# A minibinder against adenylyl-sulfate kinase

The target was adenylyl-sulfate kinase from an Elusimicrobiota bacterium.

Target sequence: MLWFTGLSGSGKSTIAQAVARGLTERGKSVLILDGDAVRGTLHRDLKFSSDDILENNRRLAALCSEALGKYDYVLVPVISPFRRGREYARRLLEPHFAELYVKASIEECIRRDVKGLYKKALAGQVENFIGLSLETPYEAPSSPNLTLDTAGEDVSASAAKVLEFVEKRTEKA

Starting binder sequence: MSELFEIFKRRFREFGAGDPEFRAIAERMLEKLERYPFKSPEQEREILEQRFAAFKALYEVEQAQ

Predicted structure:
């Protein structure tokens, strides 16, 4: 399974969808568990405190564990700002866990911010914006399995790197 | 207050001085940062640099429109 972590607006979901399409074309069954979508449906009881964020990540990891018996690949695009939350998922899902860091600077995320969410957050109109709020800072991975530096790179190039990464892991199995 | 925080406080205020909306954003960001219990000088620098970079990037995007 592939855990895509990164700032809001980094391109996690778009890259995951492109990867899922590529895997499906190769005859693989794929499930996407999008953190925002799951929070809006299955995890509606959770808000945005640090404890809620960690609980959402724990619930996503549990869903992944269940889904791995049914799908060839499970893709999880989710901010997951805390290293300890991602570490919990790694321990639960090993050896099937891969941490993919979708790296984009805060400047790039702001330039991409079509809906003005970063402006609203900085102006104080949105509290507890995950990864930006002082209570929920984004903690970049120290040892990700793959880094996708999206500066000057389009979605298809990033997706191709993920597909190559996956092929190398499958060849060793 | 750390010496580093006073440097960034000045940077925020100077950068936003010409635009009332951005002055208000700067003061709000500084108010939150003043209350934050930084764990180390390293964390303080990282947060201040990130917050200022975000403020500057927002200003630049708004000026391009």
């Amino acid at each position: 399974m592939l855990w895509f972590t990164g700032l809001s607006g980094s391109g996690k979901s778009t890259i995951a969808q492109a990867v899922a399409r590529g895997l499906t074309e190769r005859g693989k069954s794929v499930l996407i568990l999008d953190g925002d979508a799951v929070r809006g449906t299955l995890h509606r009881d959770l808000k945005f405190s640090s404890d809620d964020i960690l609980e959402n990540n724990r619930r996503l990891a549990a869903l992944c564990s269940e889904a791995l018996g049914k799908y060839d690949y499970v893709l999880v695009p989710v901010i997951s700002p805390f290293r300890r939350g991602r570490e919990y998922a790694r321990r639960l899902l090993e050896p099937h866990f891969a941490e993919l860091y979708v790296k984009a600077s805060i400047e790039e995320c702001i330039r991409r911010d079509v809906k003005g969410l970063y402006k609203k957050a900085l102006a104080g109109q949105v509290e507890n914006f995950i990864g930006l709020s002082l209570e929920t800072p984004y903690e970049a991975p120290s040892s990700p399995n793959l880094t996708l530096d999206t500066a000057g790179e389009d979605v298809s190039a990033s997706a191709a790197k993920v597909l190559e990464f996956v092929e190398k892991r499958t060849e060793k199995a | 207050m750390s010496e580093l925080f006073e440097i960034f406080k000045r940077r925020f205020r100077e950068f936003g001085a010409g635009d009332p909306e951005f002055r208000a954003i700067a003061e709000r960001m500084l108010e939150k940062l003043e209350r934050y219990p930084f764990k180390s000088p390293e964390q303080e620098r990282e947060i201040l640099e990130q917050r200022f970079a975000a403020f500057k990037a927002l200003y630049e995007v708004e000026q391009a429109q």

All structures, and each mutation's effect on binding, were computed rather than measured.

## The binder's helices

The first mutant, Phe15Val in helix 1, ranked about level with the starting design and was not kept. It replaced an aromatic ring with a small branched side chain, but neither version could be placed reliably on the target.

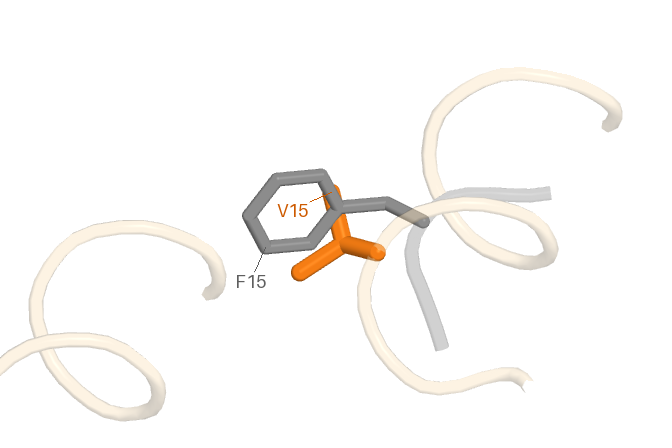
Phe15Val, with the old side chain in gray and the new in orange; target residues, blue in other close-ups, are too distant to be drawn. Throughout, dashed lines are the polar contacts of just the one model drawn; the discussion ignores those that don't recur across predictions.

Leu33Ala, in helix 2, left the ranking essentially unchanged and was set aside. The binding mode was uncertain both before and after this hydrophobic side chain was trimmed.

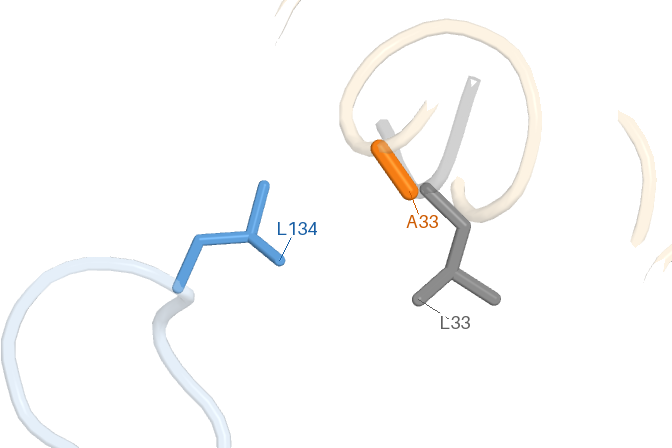
Leu33Ala, shown with target Leu134.

Leu58Asp, in helix 3, scored below the starting design. A carboxylate is costlier to bury than leucine, but without a dependable model of the complex that explanation remained conjecture.

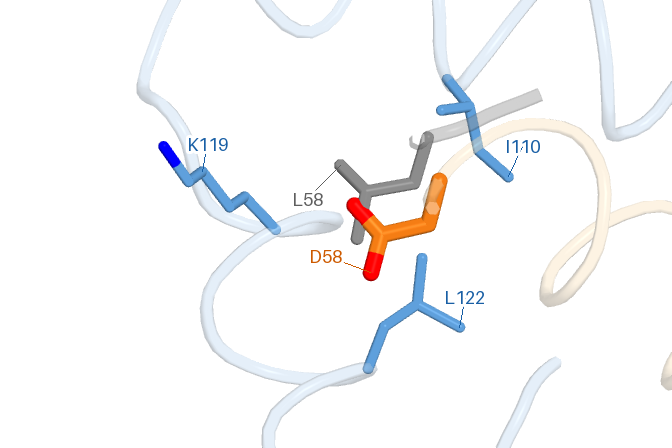
Leu58Asp with target Ile110, Lys119 and Leu122.

Met29Phe, in helix 2, was disfavored by the calculation. A flexible side chain became a rigid ring, and no reliable contacts emerged to explain the result.

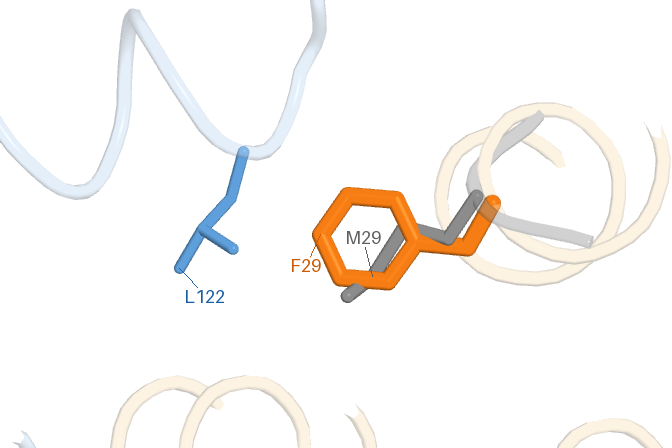
Met29Phe and target Leu122.

Met29Tyr also ranked worse than the start, again without a settled placement. Together, the two mutants suggested that aromatic bulk suited this position poorly, with or without a hydroxyl.

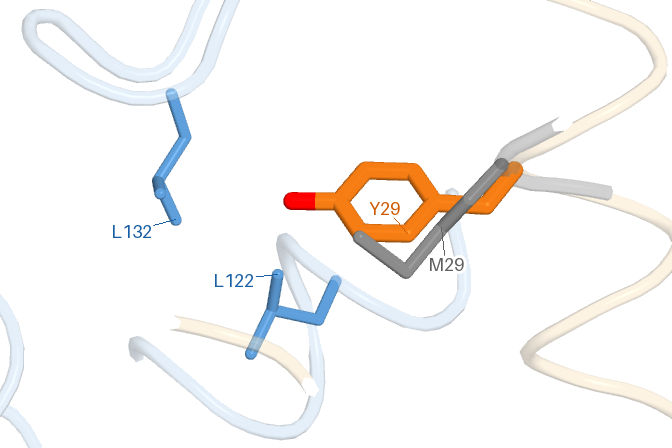
Met29Tyr with target Leu122 and Leu132.

## Helix 3 and the target's helical surface

Ile47Asp + Glu62Gln, both in helix 3, gave a predicted loss. One mutation added a negative charge and the other removed one, but the complex stayed ill defined and their effects could not be separated.

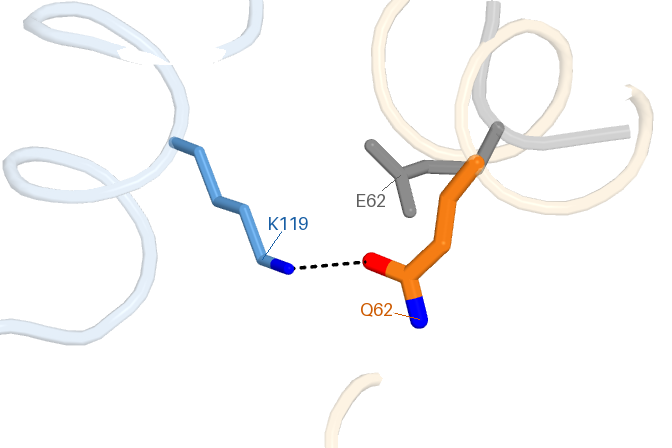
Glu62Gln with target Lys119.

Ala54Tyr, in helix 3, ranked better and became the best design so far. The binder now took a defined position, with Tyr54 against target Ile106, Leu122 and Leu132. The ring probably anchored the helix by filling a hydrophobic patch that alanine was too small to cover.

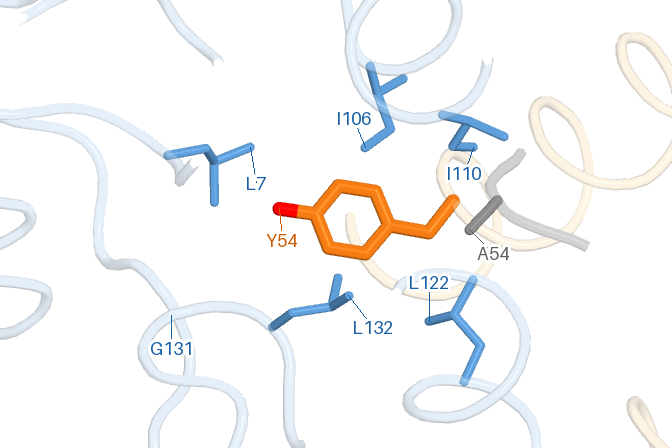
Ala54Tyr among target Leu7, Ile106, Ile110, Leu122, Gly131 and Leu132.

On that background, Glu62Arg, near the end of helix 3, scored about the same and was not retained. A salt bridge to target Lys119 gave way to adjacent positive charges, and binder Met29 and Ala57 lost contacts. Binder Lys32, however, reached target Gly124 and paired with Glu127, which may have compensated.

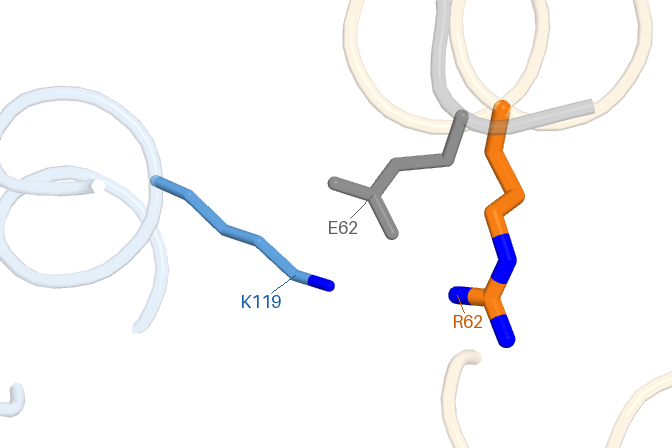
Glu62Arg and target Lys119.

Gln50Ser + Val61Leu, both in helix 3, produced a large predicted loss. Gln50 had hydrogen-bonded to the backbone of target Tyr138, and Val61 had rested against target Glu107, Ile110 and Arg111. The mutant could no longer be positioned with confidence. Serine may have been too short or leucine too bulky, but neither was tested alone.

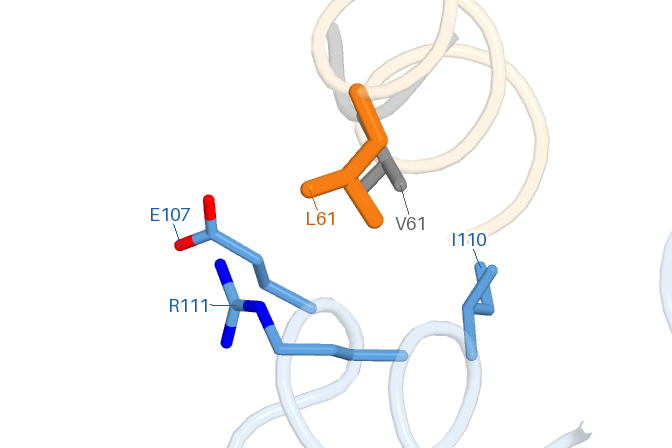
Val61Leu with target Glu107, Ile110 and Arg111.

## The target's loops

Arg28Tyr, in helix 2, was favored by the calculation and joined Tyr54 in the best design so far. Arginine had only grazed target Ala123, whereas tyrosine lay against Leu122, Ala123 and Gly124. A flat ring plausibly suited this junction of helix and loop, where small residues leave the backbone accessible.

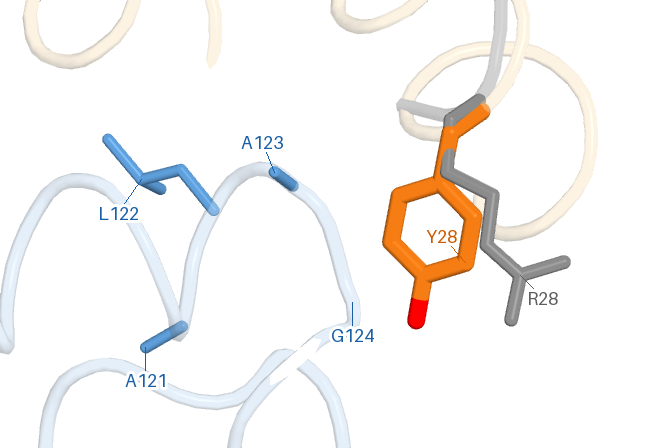
Arg28Tyr with target Ala121, Leu122, Ala123 and Gly124.

Glu6Leu + Gln50Arg, in helices 1 and 3, brought a predicted gain, and both were carried forward. Position 6 had no persistent target contact before or after. Position 50 exchanged its hydrogen bond to the backbone of target Tyr138 for packing against Pro137. Meanwhile, binder Glu46 lost a salt bridge to target Arg83, and binder Ile47 and Ala57 lost contacts. These changes did not readily explain the gain.

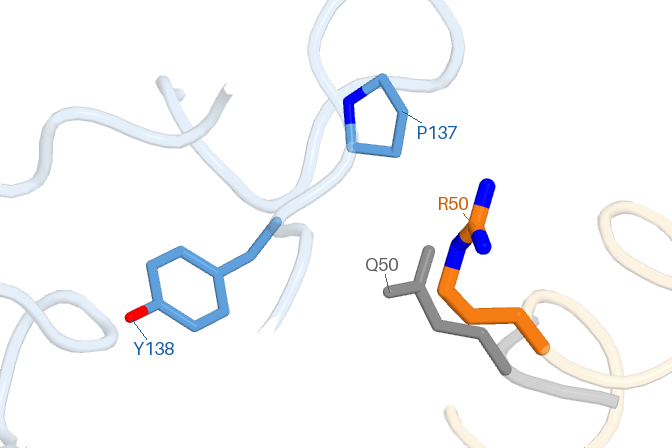
Gln50Arg with target Pro137 and Tyr138.

Arg51Ile, in helix 3, ranked far worse than the best design so far. Arginine had donated a hydrogen bond to the backbone of target Leu132 and leaned on Leu134. The isoleucine side chain cannot form that bond, which may be why the binder lost its defined placement in this background.

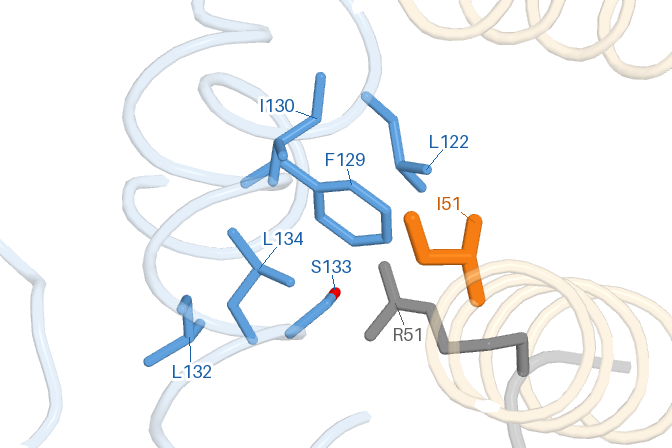
Arg51Ile with nearby target residues, including Leu122, Leu132 and Leu134.

## Around target Lys119 and Leu122

Asp19Ser + Met29Gln, in a binder loop and helix 2 respectively, made no appreciable difference to the ranking and was not kept. Position 19 formed no lasting target contact in either form. Gln29 replaced methionine's packing against target Leu122 with a hydrogen bond to that residue's backbone, and binder Ala57 regained contact with target Ile106. The exchange appeared to be roughly even.

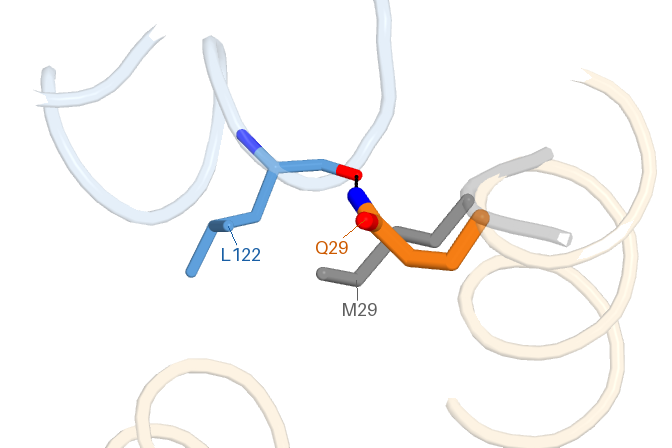
Met29Gln and target Leu122.

The mutant Lys32Ser + Leu58Val, in helices 2 and 3, was expected to be a weaker binder. Position 32 lost its salt bridge to target Glu135. Val58 touched the same target residues as leucine had (Ile110, Lys119 and Leu122), while binder Glu21, Phe22 and Ile25 gained contact with Lys119. The missing charge pair, a looser fit of the smaller valine, or both could have been responsible.

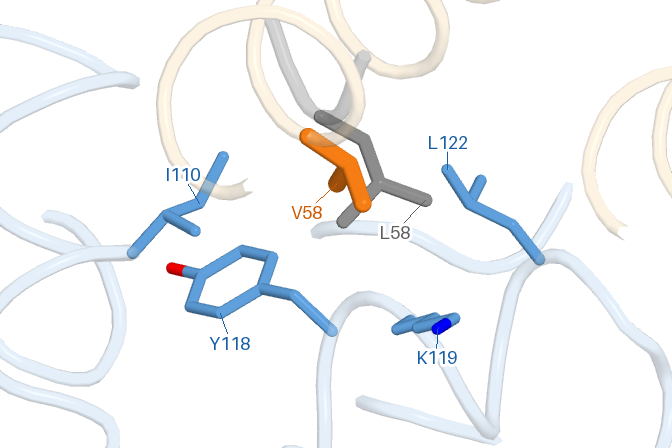
Leu58Val with target Ile110, Tyr118, Lys119 and Leu122.

Glu21Arg, in helix 2, scored far below the best design so far. Glutamate had formed a salt bridge with target Lys119, and reversing its charge left no reliable binding mode. This pairing seemed to matter more than that of binder Glu62, whose reversal had been tolerated in an earlier background.

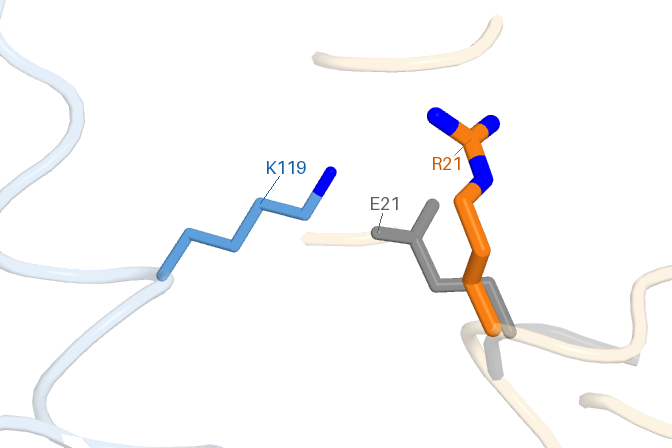
Glu21Arg with target Lys119.

## From target Leu122 to Pro137

Met29Gln + Arg51Ile, in helices 2 and 3, scored above the best design so far and replaced it. Gln29 both touched target Leu122 and hydrogen-bonded to its backbone, while Ile51 made hydrophobic contact with target Leu132 and Leu134. Binder Glu21, Ile25 and Lys32 gained packing against target Lys119, Leu122 and Leu134, respectively. Binder Tyr28 moved off Leu122, and Lys32 gave up its salt bridge to target Glu135.

On the same parent, Arg51Ile alone had been strongly disfavored, and Met29Gln had been neutral alongside Asp19Ser. The effect of isoleucine therefore depended on position 29. Possibly the backbone hydrogen bond from Gln29 stood in for the one lost with Arg51, holding the binder where isoleucine could pack well.

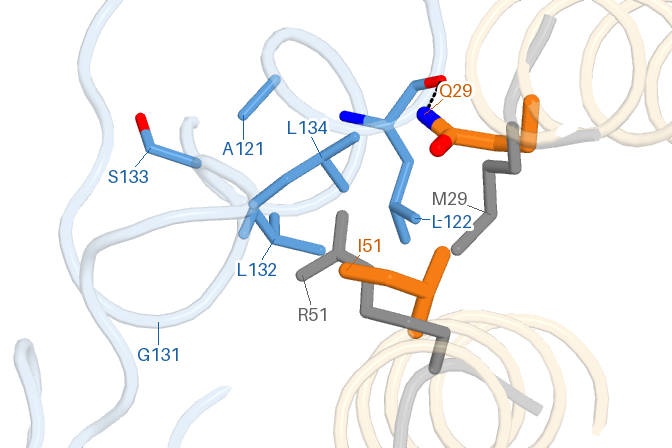
Met29Gln + Arg51Ile with target Ala121, Leu122 and Gly131 through Leu134.

Tyr36Gly + Glu46Gln, in a binder loop and helix 3, was disfavored relative to this new design. Tyr36 had covered target Leu134 and Glu135 and hydrogen-bonded to the latter, whereas Glu46 had only brushed target Pro137. Neither replacement held a contact, and binder Lys32 and Leu33 also slipped off Leu134. Removal of the ring seemed the likelier cause, although the mutations were not separated.

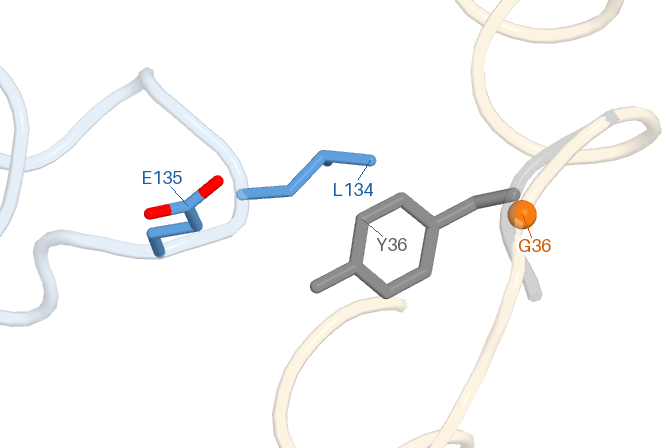
Tyr36Gly with target Leu134 and Glu135.

Arg50Gln, which restored the starting residue in helix 3, gave a large predicted loss. By this stage, Arg50 hydrogen-bonded to the backbone of target Gly131, Ser133 and Leu134 and lay against Pro137. Glutamine kept only the proline contact. Binder Ile47 also left target Leu134, although binder Tyr54 gained a hydrogen bond to the Gly131 backbone. This single mutation isolated the value of Arg50, whose reach and multiple donor groups probably suited the loop's carbonyls.

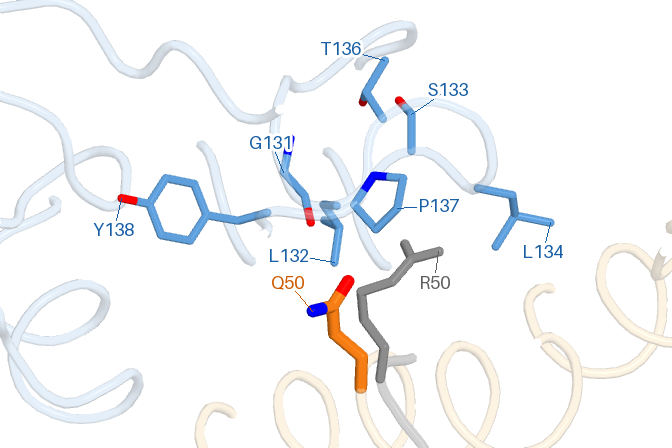
Arg50Gln with target loop residues, including Gly131, Ser133, Leu134 and Pro137.

## The whole interface

The best design overall carried Glu6Leu + Arg28Tyr + Met29Gln + Gln50Arg + Arg51Ile + Ala54Tyr. It ranked far better than the start, and its interface was predicted with confidence.

Final binder sequence: MSELFLIFKRRFREFGAGDPEFRAIAEYQLEKLERYPFKSPEQEREILERIFAYFKALYEVEQAQ

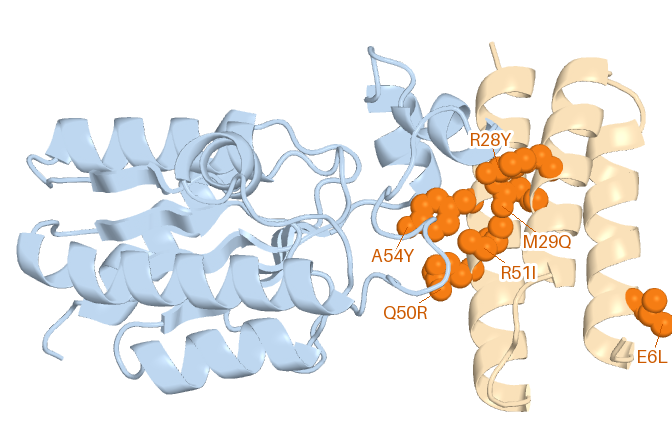
The final complex, with the target in pale blue, the binder in pale orange and side chains that differ from the start as orange spheres.

The predictions favored a binder that covered the target's hydrophobic surface (Ile106, Ile110, Leu122, Leu132 and Leu134) using helices 2 and 3. An aromatic ring at binder position 54 was central, supported in the model by aliphatic side chains at 25, 33, 47, 58 and 61. Tyrosines at binder positions 28 and 36 covered the edges, near target Ala123 and Glu135.

Among polar contacts, the calculations favored an acidic residue at binder position 21 opposite target Lys119, and arginine at 50 to engage the target's loop backbone. Isoleucine at binder position 51 was favored only together with glutamine at 29.

On these predictions, the binder changes to avoid were a positive charge at 21, a shorter side chain at 50, and Ile51 without Gln29. Aromatics at 29 and aspartate at 58 were disfavored in the starting background. Lys32Ser, Tyr36Gly, Ile47Asp, Leu58Val and Val61Leu were less certain liabilities, because each was disfavored only as part of a pair.